The target is a cupin from an unclassified member of the Opitutaceae.

Target sequence: MPQSSYTLPEDHTAFLARKIHDDRRLECIVALVGPGGGRIADHAHAHDHLIYVIDGSVTVRFDGNDIVVGKDQTLLVPAGTLHAIRNPDHVAAARIVRIEIRG

Starting antibody Fv, numbered sequentially along each chain: VH: EVQLVQSGPEVKKPGASIKVSCRASGYISTNNQSTWVRQAPGQGLEWMGWILTDDGDSNSAQKFQGRVTMTTDTSTSTAYMEVRSLRSDDTAVYYCARIVSDEETGEIIWYWGQGTLVTVSS VL: DIVMTQSPLSLPVTLGQPASISCRSSRGSLNPNYNIGLNWFQQRPGQSPRRLIHNAKKLASGVPDRFSGSGSRTDFTLKISRVEAEDVGVYYCMQRWGSPYTFGQGTKVEIK

A model of the two together, with the target as the first chain:
Amino acid sequence: MPQSSYTLPEDHTAFLARKIHDDRRLECIVALVGPGGGRIADHAHAHDHLIYVIDGSVTVRFDGNDIVVGKDQTLLVPAGTLHAIRNPDHVAAARIVRIEIRG
Amino acid sequence: EVQLVQSGPEVKKPGASIKVSCRASGYISTNNQSTWVRQAPGQGLEWMGWILTDDGDSNSAQKFQGRVTMTTDTSTSTAYMEVRSLRSDDTAVYYCARIVSDEETGEIIWYWGQGTLVTVSS
Amino acid sequence: DIVMTQSPLSLPVTLGQPASISCRSSRGSLNPNYNIGLNWFQQRPGQSPRRLIHNAKKLASGVPDRFSGSGSRTDFTLKISRVEAEDVGVYYCMQRWGSPYTFGQGTKVEIK
């Protein structure tokens, strides 16, 4: 049974995302973040969201500060917090899960 | 250079409502947060809530329990905060702030309005 | 709600001497980086607040380096290495890791 394909969200480069779960309590997205990829501009969400890194690493820009999140690590981004997820590596991709916590 | 200009001071009776405006001049990136903070006379700062300018989603402190509505008008770069069913303990200076990301560095910049004194008295 | 408790609430200081303000939260951030969301604000008499420190330790743009922040988890400190006349005002810590965002009670810094 084919699943929805990965897509490139608006305001991203080399960033492929696929929603794998969505209900009133949470949304779960898996994403592939290619070398040098990520979100172009900082943004905020209305809900808390948890970033979990499956493979590789990403840098989360938060208030002008870069926070490195590596394999099997997490970072909770509070609601209303401007941030951007990026992969500064020149060769290696990263694979992450983003969980938006609604309830 | 960004400046936030708030509406002028107001005197209200208990039970009335107040809508404070906060207009931004100068360039602001599109993804920003408008935050509202109040300060009763001689007291500390109290966070009221925020609204996201891109989609209008908002969050407010439970204390304000459906009495507060925050909105934005992107065409005029103006944020609004309305408090309904005013009580005497709502007497305060109401501040707006815009929380904006620098496009180059990602540093967050807080621009503040001058404050709006709202006096609630019978 | 997360309660932010400042100490002292009143801090008279001699010009040119250091000042130190403590802030303790009732619940820490669950992030591996416990400093995310801890801010310090200054409010000079009759003025709007101004952000001094973010992420507990990082100076905001345009803030003099006599200001510094330290701490993690639930215990945070703002220091002024040498107090100047313009530093008179009330200082607030604020947490942004749990809704609702909450301020400490404020610490009034004044020249004695």
């Amino acid at each position: 049974m084919p699943q929805s394909s990965y897509t490139l969200p608006e305001d991203h480069t080399a960033f492929l995302a696929r929603k794998i779960h969505d209900d009133r309590r949470l949304e779960c997205i898996v994403a592939l973040v290619g070398p040098g990829g990520g979100r172009i501009a900082d943004h905020a969400h209305a809900h808390d969201h948890l970033i979990y890194v499956i493979d590789g690493s990403v840098t989360v820009r938060f208030d002008g500060n870069d926070i490195v999140v590596g394999k099997d690590q997490t970072l909770l981004v509070p609601a209303g917090t401007l941030h951007a997820i990026r992969n500064p590596d020149h060769v290696a991709a990263a694979r992450i899960v983003r969980i938006e916590i609604r309830g | 250079e960004v400046q936030l200009v708030q509406s002028g001071p107001e005197v209200k009776k208990p039970g009335a409502s107040i809508k404070v405006s906060c207009r931004a001049s100068g360039y602001i990136s599109t993804n920003n947060q408008s935050t509202w903070v109040r300060q009763a006379p001689g007291q500390g700062l109290e966070w009221m809530g925020w609204i996201l300018t891109d989609d209008g989603d908002s969050n407010s402190a439970q204390k304000f329990q459906g009495r507060v509505t925050m909105t934005t008008d992107t065409s005029t770069s103006t944020a609004y905060m309305e408090v309904r069913s005013l009580r005497s303990d709502d007497t305060a200076v109401y501040y707006c702030a815009r929380i904006v990301s620098d496009e180059e560095t990602g540093e967050i910049i807080w621009y503040w309005g001058q404050g709006t004194l709202v006096t609630v008295s019978s | 709600d997360i309660v932010m408790t400042q100490s002292p609430l009143s801090l008279p200081v001699t010009l040119g001497q250091p000042a130190s303000i403590s802030c303790r939260s009732s619940r820490g951030s669950l992030n591996p980086n416990y400093n995310i969301g801890l801010n310090w604000f200054q409010q000079r008499p009759g003025q709007s607040p101004r952000r001094l420190i973010h992420n507990a330790k990082k100076l905001a743009s345009g803030v003099p380096d006599r200001f510094s922040g330290s701490g993690s988890r639930t215990d945070f400190t703002l220091k002024i290495s040498r107090v100047e006349a313009e530093d008179v005002g009330v200082y607030y810590c604020m947490q942004r890791w749990g809704s609702p965002y909450t301020f400490g009670q404020g610490t009034k810094v004044e020249i004695k």

Every structure and change in binding here is a computer prediction, not a measurement.

The first trial is heavy G106->K, and engagement with the target likely remains steady. The glycine in CDR-H3 makes a backbone hydrogen bond to target G64. Lysine instead lies against target R61, where the added contact may be offset by repulsion between positive charges. The starting design remains our template.

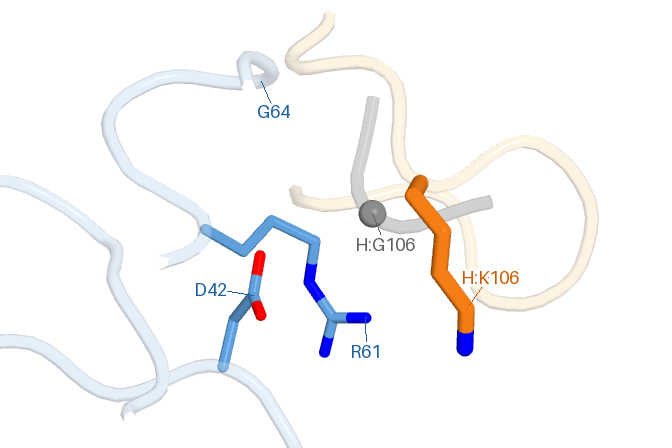
Heavy G106->K near target D42, R61 and G64, with the old side chain gray, the new one orange and target residues blue. In every panel, a dashed line is a polar contact in that particular model; the text goes by what most predictions agree on, which may be fewer bonds.

Next we check heavy N31->Y with light Y34->R, and it looks like a major downgrade in predicted binding. Heavy N31 hydrogen-bonds to the backbone of target D42, while light Y34 has no lasting contact. The variant cannot be placed reliably, so contacts don't explain the loss.

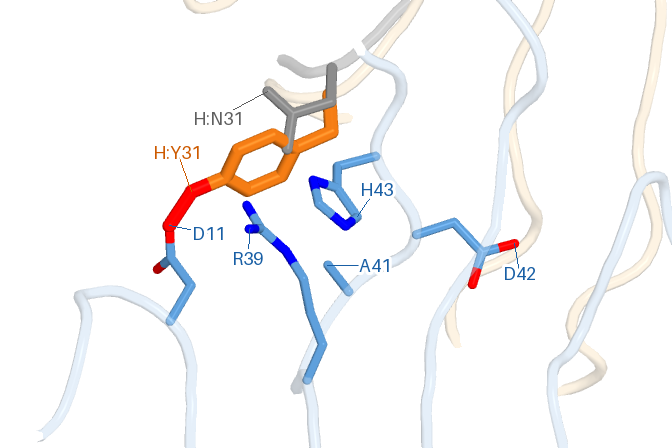
Heavy N31->Y near target A41, D42 and H43.

If the binder acquires heavy G106->K and light Y101->R, the complex is expected to be less stable. The lysine again meets target R61, arginine preserves the tyrosine's hydrogen bond to the backbone of target A79, and light Y34 gains contact with target L75. Since the lysine alone is neutral, suspicion falls on the arginine in this setting, though the contacts show no clear cause.

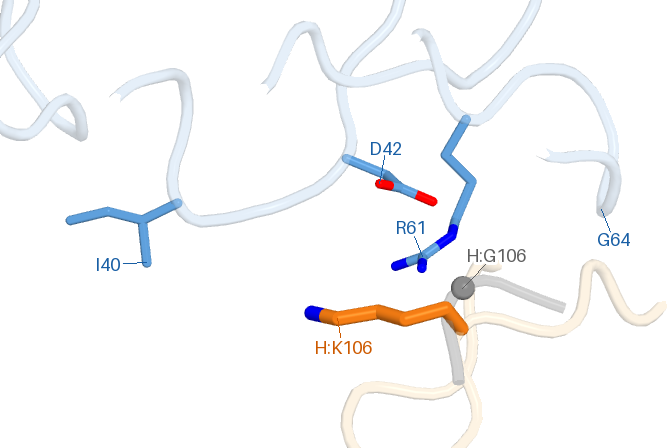
Heavy G106->K near target D42, R61 and G64.

With light N31->F and light N55->I, engagement likely holds level. Phenylalanine gives up a hydrogen bond to the backbone of target L76, but touches both that leucine and target L50. Isoleucine sits closer against target N65, and the heavy chain gains contacts with target R61 and L82. Gains and losses may cancel, and the template stays.

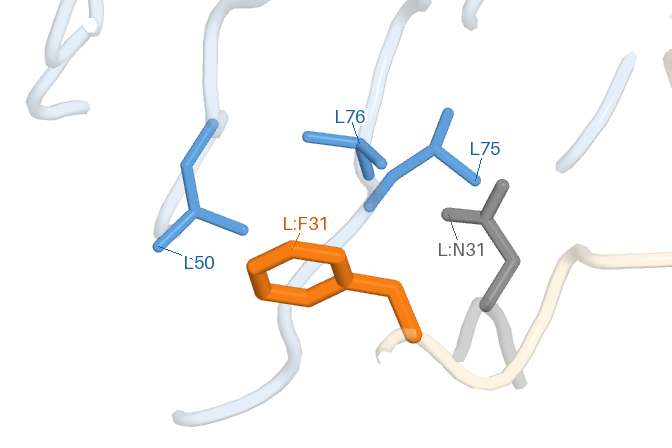
Light N31->F near target L50, L75 and L76.

Now light Y34->R with light I36->L, both in CDR-L1: computationally, an upgrade. Arginine reaches target I67, whereas tyrosine had no steady partner. Leucine keeps the hydrophobic contact with target F62 and I67, and light N55 gains a hydrogen bond to the backbone of target F62. We can't divide the credit, and both swaps enter the template.

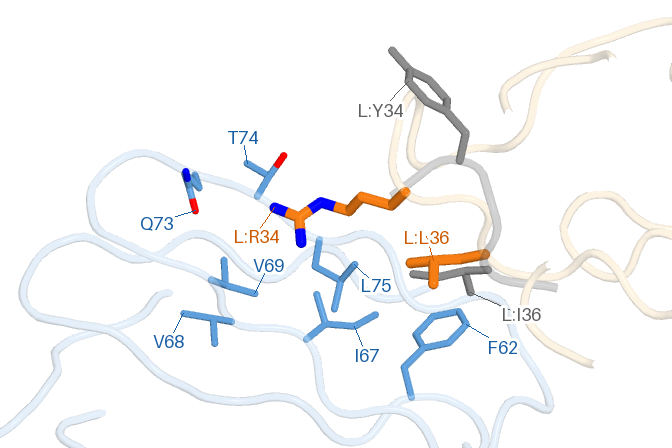
Light Y34->R and I36->L near target F62, I67, V68 and T74.

Give that template heavy Q33->F, and the predicted complex is far less stable. Glutamine hydrogen-bonds to the backbone of target G80. The ring touches target A44, G80 and L82 but cannot make that bond. Although light R96 now bonds to target G80, light L30 loses target L76. This spot seems to need a polar partner more than bulk.

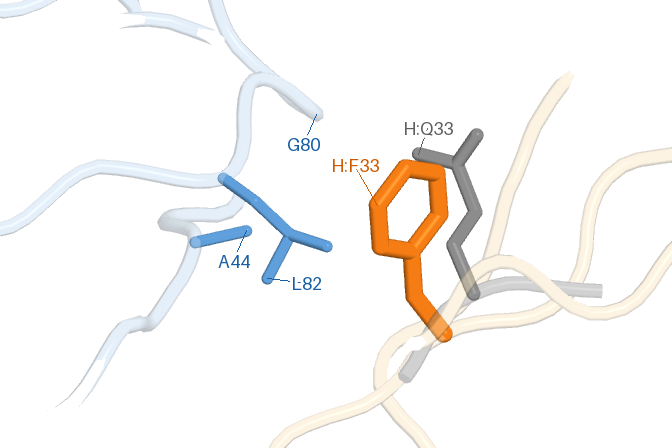
Heavy Q33->F near target A44, G80 and L82.

With heavy S101->T and heavy G106->P, engagement likely fades sharply. The serine rests against target D42, and the glycine grazes target R61 and G64. Branching and a rigid proline could distort CDR-H3, but without a trustworthy structure that is a guess.

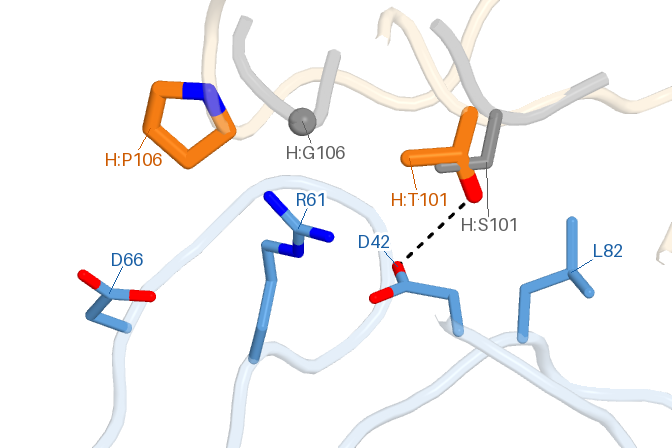
Heavy S101->T and G106->P near target D42, R61 and L82.

We test light R34->F, and the model sees a downgrade. The ring finds no steady contact to replace arginine's with target I67. Light N55 also loses its bond to target F62, and light R96 its salt bridge to target D63. Arginine's flexible reach seems to suit this position better.

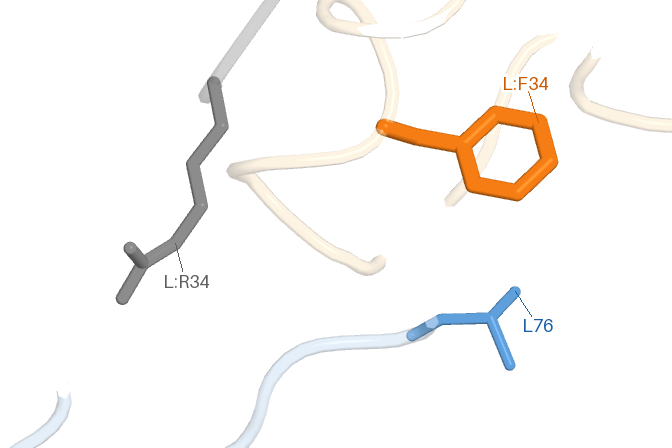
Light R34->F near target L76, with the old binder overlaid on the new pose.

Assuming light N31->L and light R96->P, we predict a less stable complex. Leucine trades the hydrogen bond and contact at target L76 for contact with target L75. Proline merely brushes target P78, giving up the salt bridge to target D63, and light N55 lets go of target F62. New backbone bonds from CDR-H3 apparently don't compensate.

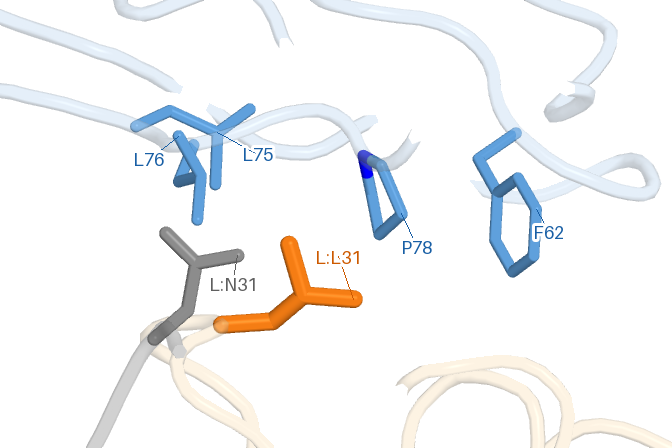
Light N31->L near target F62, L75 and L76.

For light L36->K with light R96->L, engagement likely falls steeply. This puts a charge where leucine meets target F62 and I67, and removes the charge paired with target D63. Either could hurt, but the modelled placement is too uncertain to say.

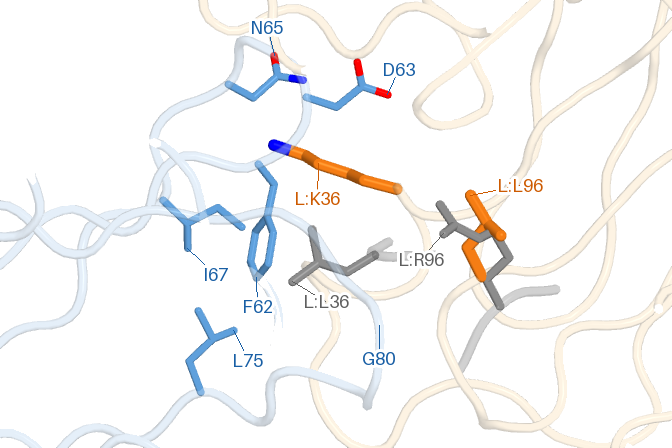
Light L36->K and R96->L near target F62, D63 and I67.

Then light N31->D with light G37->K: on the computer, a severe downgrade. The asparagine bonds to the backbone of target L76, and the glycine just skims target F62. No reliable structure emerges, though charges beside these hydrophobic residues are a plausible cost.

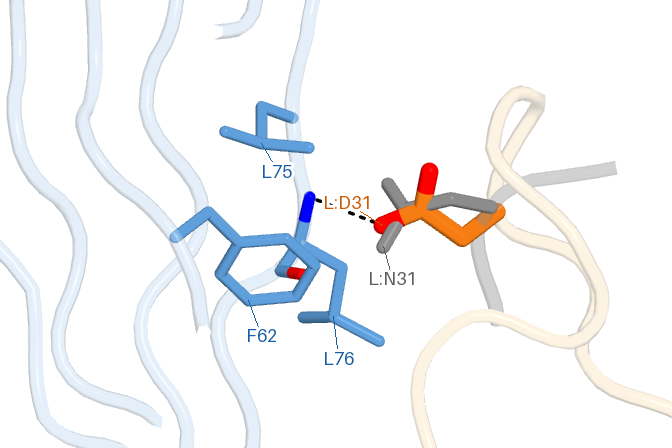
Light N31->D near target F62, L75 and L76.

Should the binder take heavy L52->Y and heavy I108->Y, the complex is expected to be much less stable. Heavy Y52 leaves the leucine's partners, target A44 and H45, for target D42, H43 and L82. Heavy Y108 keeps target D63 and L82 and adds hydrogen bonds, while light R96 loses its salt bridge. The new contacts don't explain the drop; perhaps the rings are too bulky.

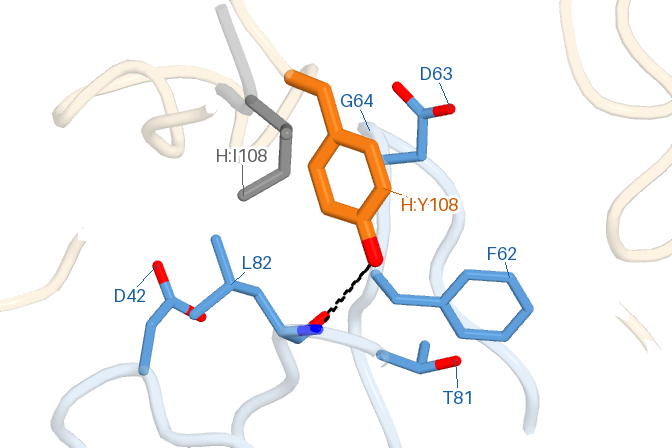
Heavy I108->Y near target D63, G64 and L82.

With light R34->P, engagement likely weakens. Proline doesn't reach target I67, and light L30 slips off target L76. As with phenylalanine, losing the long side chain seems costly.

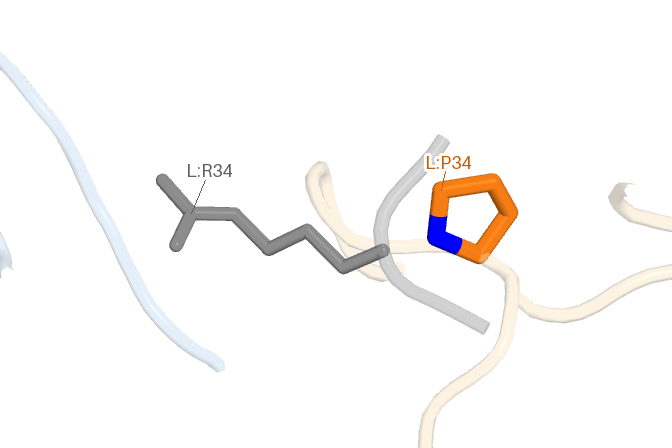
Light R34->P, with the old binder overlaid on the new pose and no target residue near enough to draw.

We run heavy I108->V, and it looks like an upgrade in predicted binding. Valine, one carbon smaller, still touches target D63 and L82. Light R34 gains hydrogen bonds to the backbone of target V68 and T74, suggesting that the binder settles differently. Light R96 loses its salt bridge, which therefore appears dispensable. The valine joins the template.

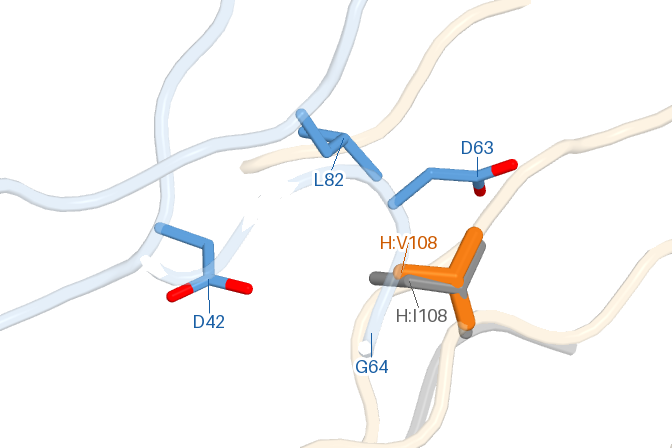
Heavy I108->V near target D63, G64 and L82.

Add heavy G106->K and light K58->N, and the complex is predicted to be more stable. Heavy K106 lies against target R61, like charges notwithstanding, where glycine made only glancing contact. In CDR-L2, light N58 keeps the old contact with target N65 and adds a hydrogen bond. The earlier neutral result for heavy G106->K points toward the asparagine, but that was another template. Both swaps carry forward.

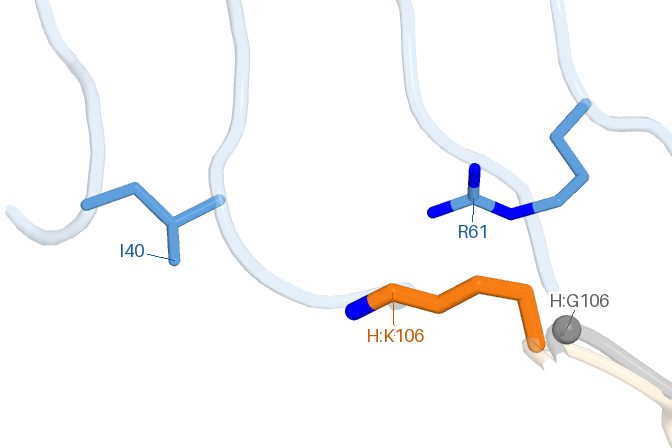
Heavy G106->K near target I40 and R61.

With light Y101->R alone, engagement likely stays unchanged. The hydrogen bond to the backbone of target A79 survives, and light R96 regains its salt bridge to target D63. Arginine is tolerated beside heavy K106 this time, so its effect seems to depend on context. We keep tyrosine.

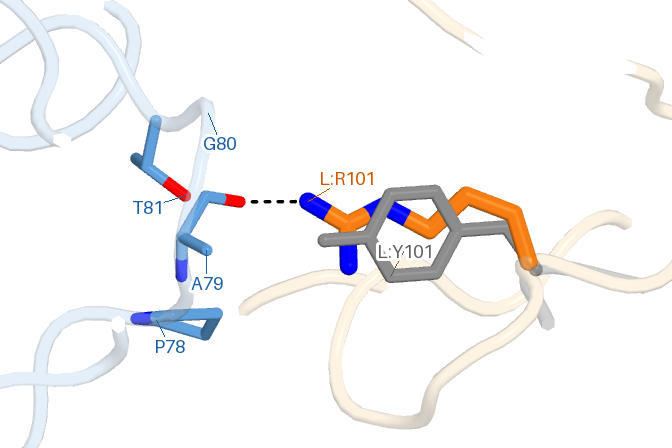
Light Y101->R near target P78, A79 and G80.

We check heavy N31->Y with light W97->F, and the prediction is a wash. Tyrosine touches target H43, where asparagine now only skirts target A41, D42 and L82. Either light-chain ring just grazes target P78, and light R96 gains a bond to target G80. Both positions seem peripheral here, and neither swap is kept.

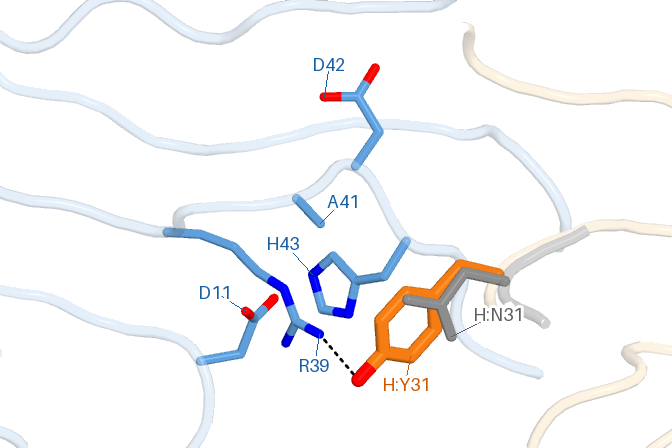
Heavy N31->Y near target A41, D42 and H43.

Supposing heavy V108->T and light R34->P, the computed complex is less stable. Threonine keeps target D63 and bonds to the backbone of target G64, but loses target L82. Proline forfeits arginine's contacts with target I67, V68 and T74, and light L30 again leaves target L76. Proline already hurts on its own, so we can't judge the threonine.

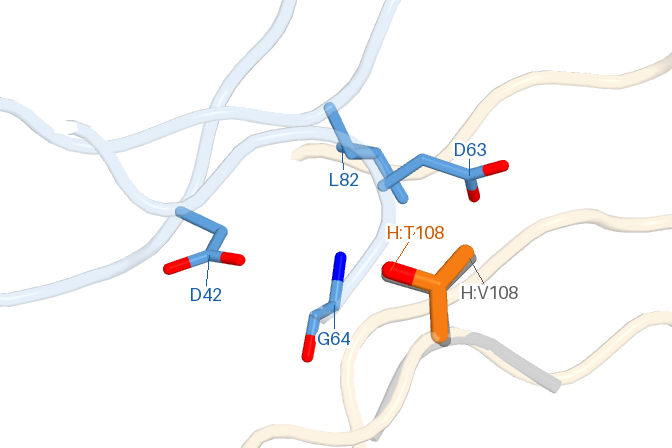
Heavy V108->T near target D63, G64 and L82.

The best design carries heavy G106->K and I108->V with light Y34->R, I36->L and K58->N. It is predicted to bind far better than the start, with a confidently modelled interface.

Final sequence: VH: EVQLVQSGPEVKKPGASIKVSCRASGYISTNNQSTWVRQAPGQGLEWMGWILTDDGDSNSAQKFQGRVTMTTDTSTSTAYMEVRSLRSDDTAVYYCARIVSDEETKEVIWYWGQGTLVTVSS VL: DIVMTQSPLSLPVTLGQPASISCRSSRGSLNPNRNLGLNWFQQRPGQSPRRLIHNAKNLASGVPDRFSGSGSRTDFTLKISRVEAEDVGVYYCMQRWGSPYTFGQGTKVEIK

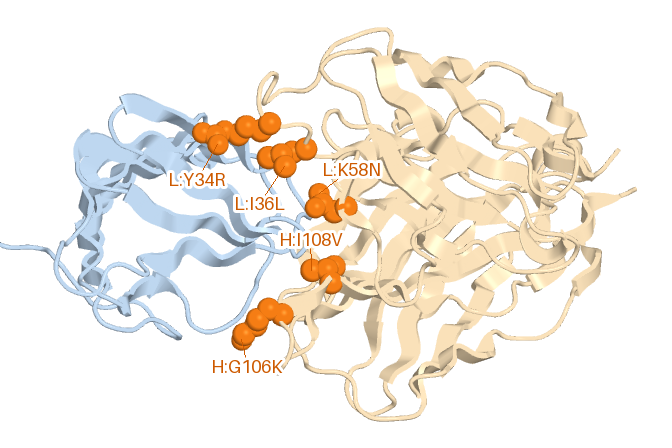
The final complex, target pale blue and binder pale orange, with side chains that differ from the start as orange spheres.

So what does this target want? Along its strands, the predictions favor a hydrophobic side chain at light 36 against target F62 and I67, and arginine at light 34, reaching target I67 and the backbone of V68 and T74. Light L30 and N31 cover target L76. Around target D63 and N65 they favor polar partners: light R51 for a salt bridge, and light H54, N55 and N58 for hydrogen bonds.

On the target's loops, they favor a compact valine at heavy 108 against target D63 and L82, and glutamine at heavy 33 bonding to target G80. Heavy W50 and L52 cover the surface around target A44 to A46, heavy S101 meets target D42, and light Y101 bonds to target A79.

They argue against phenylalanine at heavy 33, and phenylalanine or proline at light 34. With less certainty, because those swaps come in pairs, they also discourage large rings at heavy 52 and 108, stiffening CDR-H3, and new charges at light 31, 36 and 37.